# Changing a nanobody against TPD1 protein homolog 1-like

The target was TPD1 protein homolog 1-like, from Pentapetalae.

Target sequence: MNRIGGECSKDDVAIYQGPTEPLPDGVPTYTVQILNVCASDCSISDIHVSCGWFSSARLVNPSVFRRIYYDDCLVNDGNALGPGDGISFQYANSFPYPLSVSAVSC

Starting nanobody, numbered sequentially along the chain: QVQLQESGGGLVQAGGSLRLSCAASGNASSSAVMGWYRQAPGKERELVASILIFGYANYADSVKGRFTISRDNAKNTVYLQMNSLKPEDTAVYYCAANGFGSDSFSLGKESSFDYWGQGTQVTVSS

Predicted starting complex, target first:
Amino acid sequence: MNRIGGECSKDDVAIYQGPTEPLPDGVPTYTVQILNVCASDCSISDIHVSCGWFSSARLVNPSVFRRIYYDDCLVNDGNALGPGDGISFQYANSFPYPLSVSAVSC
Amino acid sequence: QVQLQESGGGLVQAGGSLRLSCAASGNASSSAVMGWYRQAPGKERELVASILIFGYANYADSVKGRFTISRDNAKNTVYLQMNSLKPEDTAVYYCAANGFGSDSFSLGKESSFDYWGQGTQVTVSS
């Protein structure tokens, strides 16, 4: 599918999440992968994720993923992901947070 | 330290099938991407397929519909099911991984892949 240059949408960013090995004290952990799946070589920046009151008992690198406001988490410190590139992190919480892409810039 | 070991290569007639396996030792459960590259004699190494921990898979156009990549995270193993093989698929197949212990990863940038197996030969006779 051809796009006018610089066009992308939040559908070009995929989020995958699943449980991973709990911390030694038994707190559940979850691995999150956020990936640019754009087929047309688009670069995607300023990726925001709806994340509720996201918090983690295990430090998540804030340049990778952090809550900046209620229900607004910033991916990759706003920096661009090229086609096929992604970020990965793990967080620790008693339940998995629902995560969905809320905004992107092309 | 992650080590990757391929198996399942061999000689097969055109139209046949092979299944490659790649077992990772060490803490490979933290690898964001596992995949397969291949290199035919006199050619540059090329991506065949790659897969995320949670199953998102990427394929070279030349193998779409014929090859299937899958991953068993409990065994730290990636598989490549190769069907409808052609003489053009003859190559050394390398298992590769990236994103181990890292915040970032790539599905297909060869320079991003940090870990490589020794390779397994696949030969498809006409």
């Amino acid at each position: 599918m051809n796009r006018i240059g610089g066009e992308c949408s939040k559908d070009d960013v995929a989020i995958y999440q699943g449980p991973t090995e709990p911390l030694p004290d038994g707190v559940p952990t979850y691995t999150v992968q956020i990936l640019n799946v754009c087929a047309s070589d688009c670069s995607i920046s300023d990726i925001h994720v709806s994340c509720g009151w996201f918090s983690s008992a295990r430090l998540v690198n804030p340049s990778v993923f952090r809550r900046i406001y209620y229900d607004d988490c910033l991916v990759n410190d706003g920096n661009a992901l090229g086609p096929g590139d992604g970020i990965s992190f793990q967080y620790a919480n008693s339940f998995p947070y629902p995560l969905s892409v809320s905004a992107v810039s092309c | 330290q992650v080590q990757l070991q391929e198996s399942g290569g061999g000689l097969v007639q055109a139209g046949g099938s092979l299944r490659l396996s790649c077992a990772a030792s060490g803490n490979a459960s933290s690898s964001a991407v596992m995949g397969w590259y291949r290199q035919a004699p006199g050619k540059e190494r090329e991506l065949v397929a790659s897969i995320l921990i949670f199953g998102y898979a990427n394929y070279a156009d030349s193998v779409k519909g014929r090859f299937t990549i899958s991953r068993d995270n409990a065994k730290n193993t990636v598989y490549l099911q190769m069907n409808s093989l052609k003489p053009e698929d003859t190559a050394v197949y390398y298992c590769a991984a990236n994103g181990f212990g890292s915040d970032s990863f790539s599905l297909g940038k060869e320079s991003s892949f940090d870990y490589w197996g020794q390779g397994t030969q696949v030969t498809v006779s006409s």

The structures and binding effects here are plausible, but all were computed and none measured.

## Mutant 1: D103N and F105S

For predicted binding, D103N with F105S was a large step backward from the starting design. In the binder's CDR3 loop, Asp103 had hydrogen-bonded to the target's Asn61, while Phe105 lay against target residues Gln33, Leu35 and Gly86 through Ser88. The mutant could not be placed reliably, perhaps because serine leaves that broad patch uncovered.

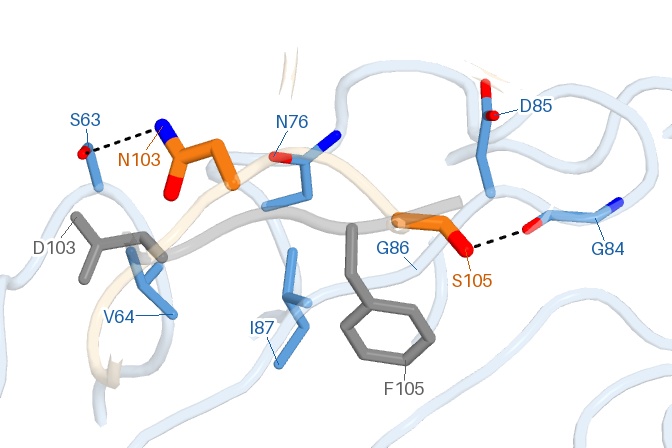
F105S and D103N near Val64 and Gly84 through Ile87, with old side chains gray, new ones orange and target residues blue. Dashes in these pictures mark polar contacts in a single prediction; the text counts only contacts that most of the models share.

## Mutant 2: F54S and F105Y

F54S with F105Y sharply reduced modelled affinity. In CDR2, Phe54 had covered the target's Tyr16, Gln17, Gly18 and Thr31. Serine kept only Tyr16 of these, though it hydrogen-bonded to the target's Gln33. Tyr105 retained most of the old ring's contacts and bonded to the target's Ile34 backbone, so lost coverage at 54 seemed the likelier cost.

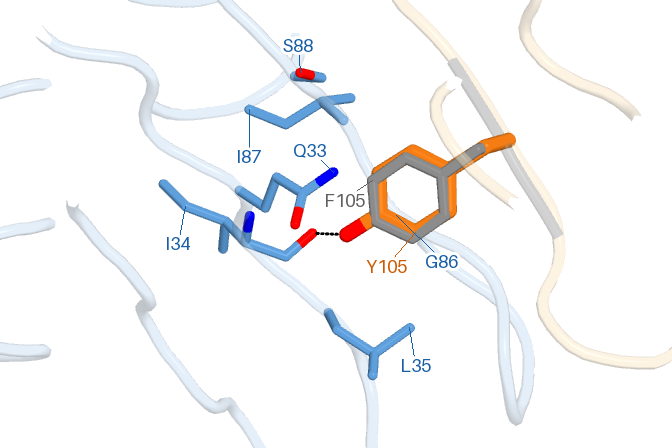
F105Y beside target residues Gln33 through Leu35 and Gly86 through Ser88.

## Mutant 3: A32G and L107Q

With A32G and L107Q, expected affinity sank far below that of the starting design. Gly32, in CDR1, gained a backbone hydrogen bond to the target's Gln33. Gln107 kept leucine's backbone bond to the target's Gly84 but no longer nestled against that residue or Leu35, suggesting that a polar amide suited this greasy spot poorly.

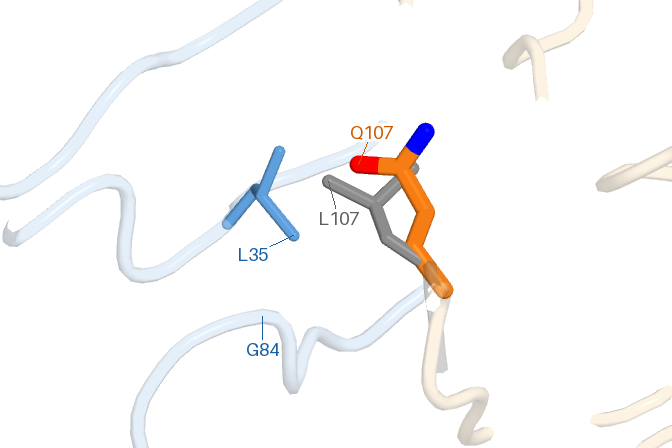
L107Q beside the target's Leu35 and Gly84.

## Mutant 4: Y56W and F105I

Y56W with F105I was a major setback for predicted binding. Tyr56 had touched the target's Tyr16, Leu35 and Val37, whereas tryptophan reached only Leu35. The binder shifted, and Ile105 left phenylalanine's patch for the target's Val64. Binder Asp103 found a salt bridge to the target's Arg58, but CDR3 lost hydrogen bonds to target residues Asn61, Asp85 and Ser88.

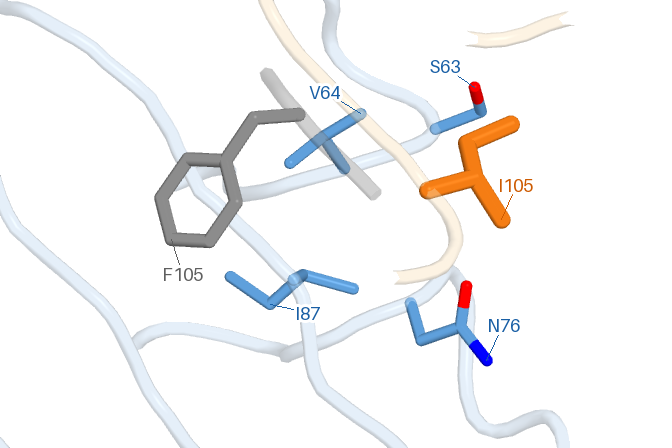
F105I near the target's Ser63, Val64, Asn76 and Ile87, with the old binder laid onto the new pose.

## Mutant 5: I53S, Y56A, F105Y and S106Y

The combination of I53S, Y56A, F105Y and S106Y greatly weakened computed affinity. No dependable binding arrangement emerged. Removing the Tyr56 ring and replacing Ser106, which had hydrogen-bonded to the target's Asp85, may have unsettled CDR2 and CDR3 at once.

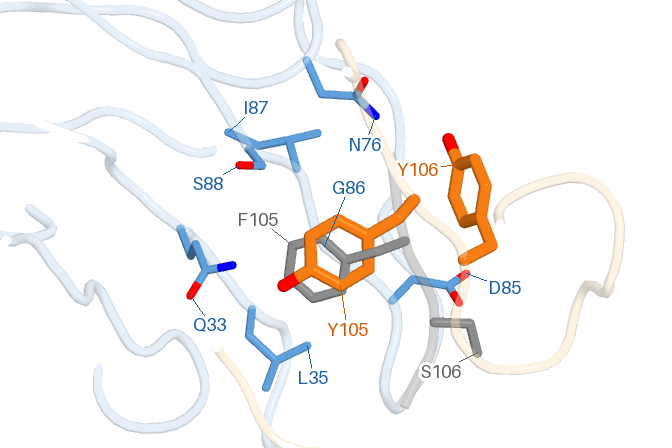
F105Y and S106Y near the target's Gln33, Leu35 and Asp85 through Ser88.

## Mutant 6: D103E and L107M

With D103E and L107M, predicted affinity rose above that of the starting design. Glu103 preserved aspartate's contacts with the target's Asn61, Val64 and Ser88, and its longer chain also rested against Asn61. Met107 stayed hydrophobic, keeping the target's Leu35 and the backbone bond to Gly84. Binder Ile53 also engaged the target's Gln33 more closely. Neither change could be credited alone, and both were carried forward in the best design so far.

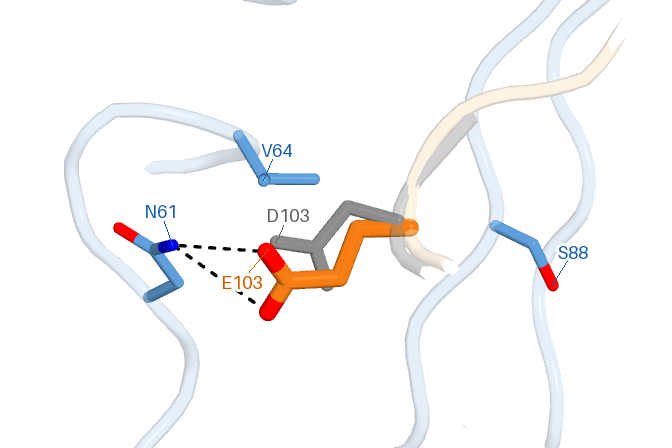
D103E beside the target's Asn61, Val64 and Ser88.

## Mutant 7: E103L and S106N

In modelled binding, E103L with S106N was a step down from the best design so far. Leucine filled glutamate's place, but its hydrocarbon side chain could not hydrogen-bond to the target's Asn61. Asn106 kept the bond to the target's Asp85 and added one to the Pro83 backbone, yet binder Lys109 lost its salt bridge with Asp85. Either polar loss could have mattered.

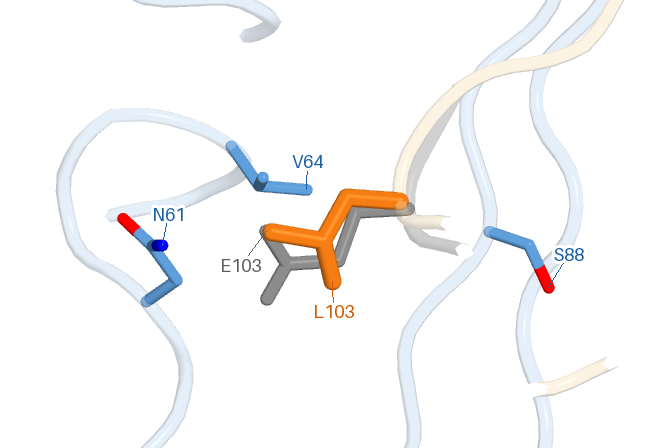
E103L beside the target's Asn61, Val64 and Ser88.

## Mutant 8: L52S, F54I, E103D and F105W

Together, L52S, F54I, E103D and F105W cut expected affinity steeply. Leu52 had leaned on the target's Tyr16 and Gln33, whereas serine only grazed the surface. Ile54 gave up the target's Gln17, Gly18 and Thr31. Asp103 and Trp105 kept most earlier contacts, pointing toward thinner CDR2 coverage, although binder Lys109 also lost its salt bridge.

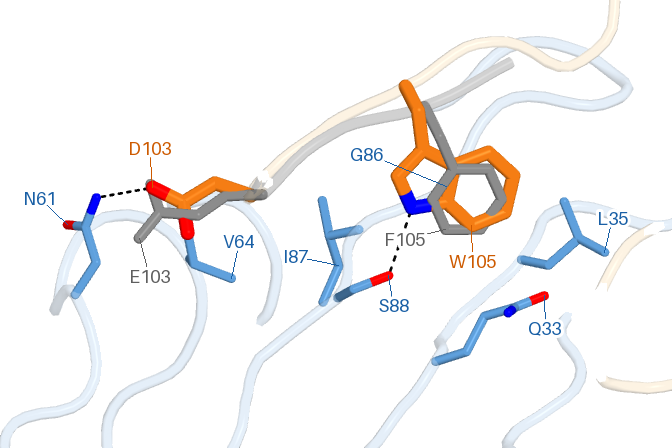
F105W and E103D near the target's Gln33, Leu35, Asn61, Val64 and Ser88.

## Mutant 9: I53V, F54W, S102T and F105M

With I53V, F54W, S102T and F105M, computed affinity fell well short of the best design so far. Val53 lost its hold on the target's Gln33, Trp54 extended to the target's Thr20, and position 102 stayed peripheral. Met105 lost the target's Ser88. These modest differences hardly explained the drop, though a flexible chain may replace a flat ring poorly.

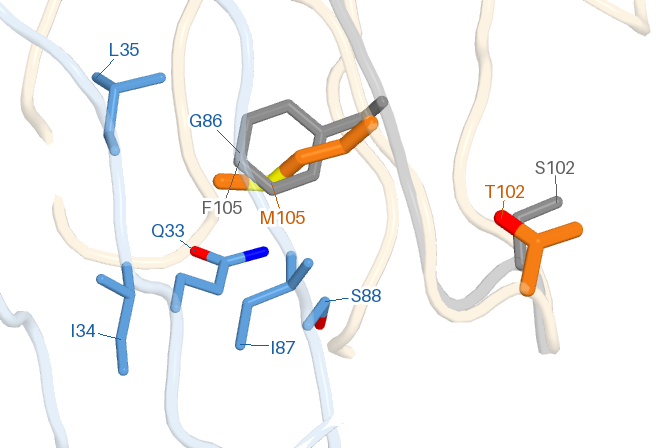
F105M and S102T near the target's Gln33 through Leu35 and Gly86 through Ser88.

## Mutant 10: A32N, I53L, F54L and S104T

For predicted binding, A32N, I53L, F54L and S104T together improved on the best design so far. Ala32 had offered only its backbone to the target's Gln33, whereas asparagine's amide hydrogen-bonded to both Gln33 and Ser88. Leu54 gave up the target's Gly18 but gained side-chain contact and a backbone bond with Gln33. Leu53 sat more loosely than isoleucine, and position 104 remained marginal. The new bonds plausibly helped, and all four changes were carried forward.

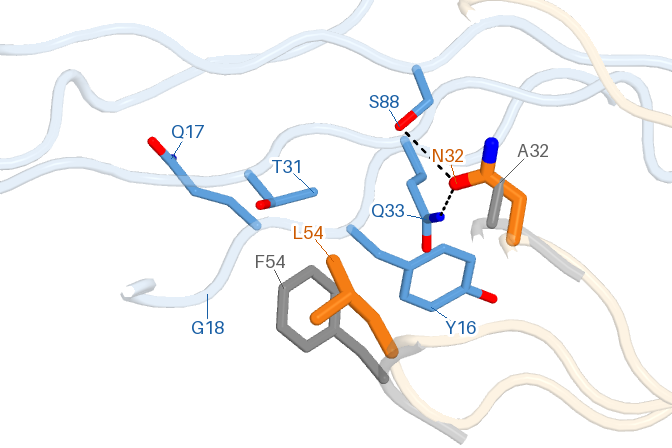
F54L and A32N beside the target's Tyr16 through Gly18, Thr31, Gln33 and Ser88.

## Mutant 11: L54V, S102T, F105L and S106N

The mutant with L54V, S102T, F105L and S106N had greatly reduced modelled affinity. The shorter Val54 missed the target's Gln17, and Leu105 held only the target's Gly86 from phenylalanine's broad patch. Thr102 changed little. Asn106 added hydrogen bonds to the target's Pro83 and Gly84 backbones, apparently too little to offset the lost coverage.

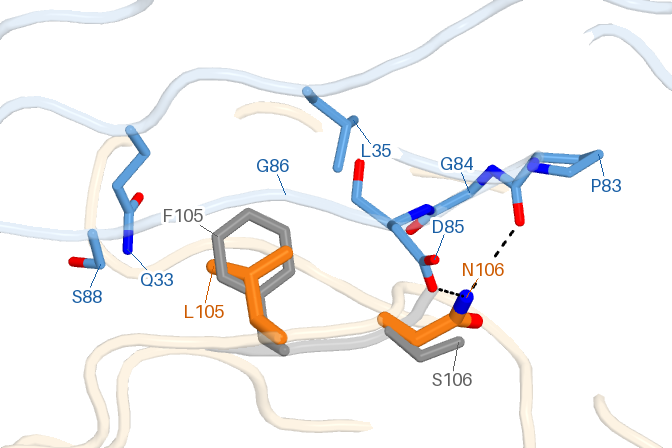
F105L and S106N near the target's Gln33, Leu35, Pro83 through Gly86 and Ser88.

## Mutant 12: N98Q and G108F

With N98Q and G108F, expected affinity stayed about level with the best design so far. Position 98 had no lasting target contact either way. Phe108 reached the target's Pro83 and Gly84, which glycine had not, but the added contact brought no evident benefit. Neither change was kept.

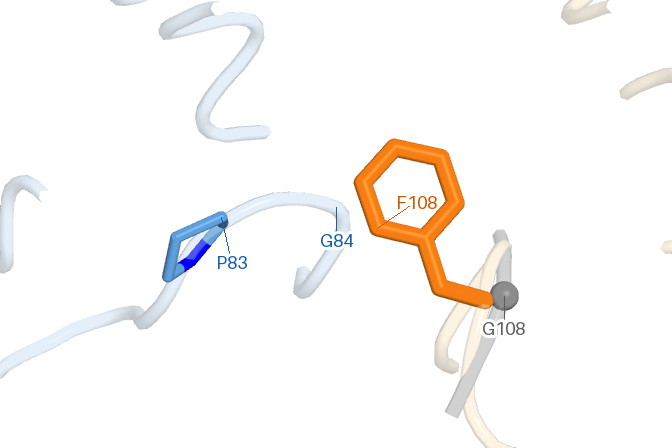
G108F beside the target's Pro83 and Gly84.

## Mutant 13: N32A, L52I, L54D and S102L

N32A, L52I, L54D and S102L together took predicted binding a long way backward. Ala32 surrendered the amide's bonds to the target's Gln33 and Ser88, leaving a backbone bond to Gln33. Asp54 retained only the target's Tyr16, probably because a short, charged group suited leucine's site poorly. Contacts at 52 and 102 were unchanged.

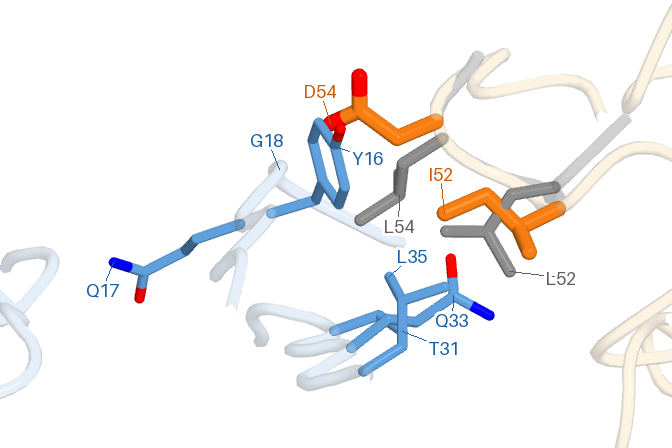
L54D and L52I near the target's Tyr16 through Gly18, Thr31, Gln33 and Leu35.

## Mutant 14: L52I, L53I, L54F and Y56N

The set of L52I, L53I, L54F and Y56N lowered computed affinity. Ile52 lost the target's Gln33 while Ile53 picked it up, and Phe54 spread widely but lacked leucine's backbone bond to it. Asn56 hydrogen-bonded to the target's Tyr16 but fell short of Val37, hinting that tyrosine's reach mattered.

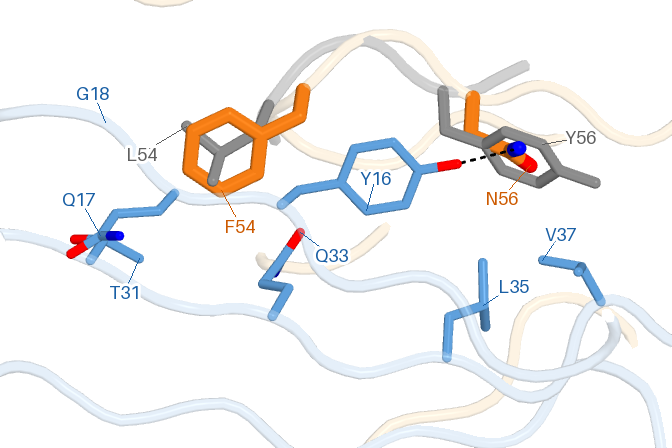
L54F and Y56N near the target's Tyr16, Thr31, Gln33, Leu35 and Val37.

## Mutant 15: N32D, L54F, Y56S and F105Y

With N32D, L54F, Y56S and F105Y, predicted affinity slipped below the best design so far. Asp32 and Tyr105 preserved their predecessors' contacts and added hydrogen bonds. However, Phe54 moved off the target's Tyr16, and Ser56 only brushed it while missing Leu35 and Val37. Uncovering that hydrophobic surface was the likeliest cost.

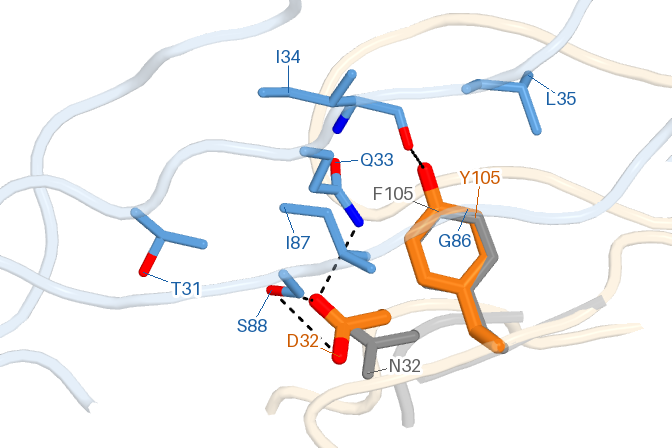
F105Y and N32D near the target's Thr31, Gln33 through Leu35 and Gly86 through Ser88.

## Mutant 16: L53F and L54N

For modelled binding, L53F with L54N lost ground against the best design so far. Phe53, like leucine, only skimmed the target. Asn54 kept the target's Tyr16 but lost Gln17, Thr31 and Gln33, much as aspartate had, suggesting that polarity was unhelpful here even without a charge.

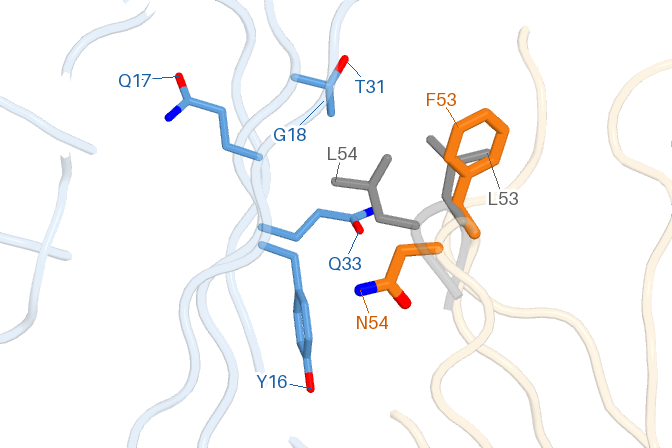
L54N and L53F near the target's Tyr16 through Gly18, Thr31 and Gln33.

## Mutant 17: N32G, E103M, T104F and F105L

Combining N32G, E103M, T104F and F105L severely reduced expected affinity. Gly32 lost the side-chain bonds to the target's Gln33 and Ser88, Met103 lost the bond to the target's Asn61, and Leu105 missed the target's Leu35. Phe104 gained contact with the target's Ile87, apparently a poor trade.

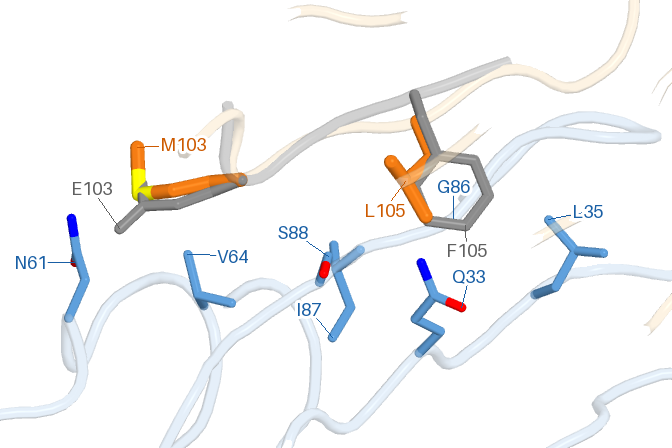
F105L and E103M near the target's Gln33, Leu35, Asn61, Val64 and Ser88.

## Mutant 18: V33L and G108F

With V33L and G108F, computed affinity roughly matched the best design so far. Binder position 33 made no stable target contact before or after. Phe108 again met the target's Pro83 and Gly84, while binder Leu52 lost the target's Tyr16 and binder Phe105 lost the target's Gln33. Gains and losses may have cancelled, and neither change was kept.

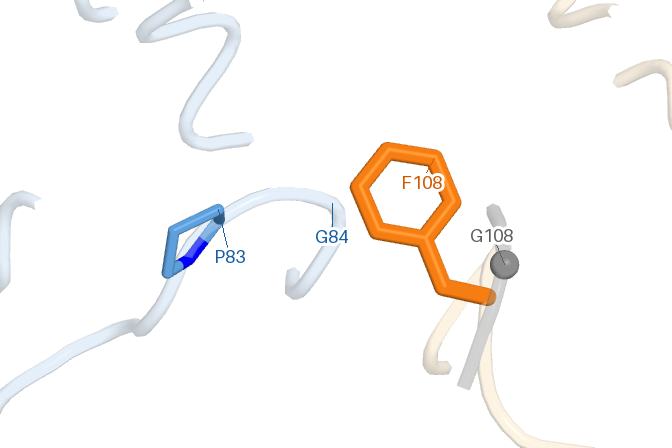
G108F next to the target's Pro83 and Gly84.

## Mutant 19: N32D, L53D, E103D and S106M

N32D, L53D, E103D and S106M together dealt a heavy blow to predicted binding. Asp32 lost its bond to the target's Gln33 while Asp53 gained one, and Asp103 kept its hydrogen bonds. Met106 touched the target's Asp85 without serine's hydrogen bond. Binder Leu52, Leu54 and Met107 also lost contacts, and the added negative charge may have been unwelcome on this already acidic target.

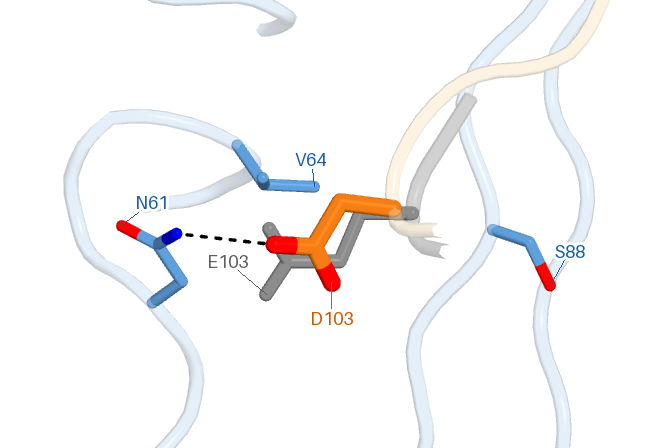
E103D beside the target's Asn61, Val64 and Ser88.

## What this target wants

Mutant 10 was the best overall, carrying A32N, I53L, F54L, D103E, S104T and L107M. It was predicted to bind better than the start, with a confidently modelled interface.

Final sequence: QVQLQESGGGLVQAGGSLRLSCAASGNASSSNVMGWYRQAPGKERELVASILLLGYANYADSVKGRFTISRDNAKNTVYLQMNSLKPEDTAVYYCAANGFGSETFSMGKESSFDYWGQGTQVTVSS

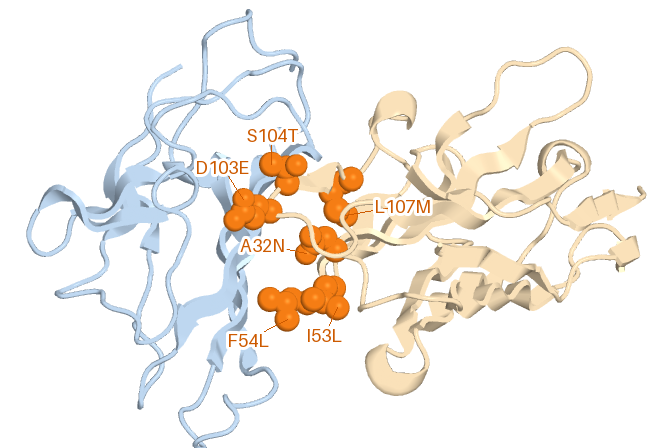
The final complex, with the target pale blue, the binder pale orange and side chains that differ from the start as orange spheres.

Because changes always came in groups, preferences at single positions are inferences. The predictions favored hydrophobic coverage of the target's strands around Tyr16, Gln33 and Leu35, supplied by binder Leu52, Leu54, Tyr56, Phe105 and Met107. Every mutant replacing Phe105 or Tyr56 fared worse. At 54, leucine and phenylalanine each served in a leading design, while mutants with small or polar residues, isoleucine or tryptophan lost ground.

Around that core, the predictions favored well-placed polar partners: binder Asn32 for the target's Gln33 and Ser88, Glu103 for the target's Asn61, and Ser106 and Lys109 for the target's Asp85. Backbone bonds from binder positions 103, 105 and 107 tied CDR3 to the target's Ser88, Gly86 and Gly84.

Bulk at 108 brought no predicted gain. The trades to avoid were giving up hydrophobic coverage for an extra hydrogen bond, and putting greasy side chains at 103 or 106, where the target offered polar partners.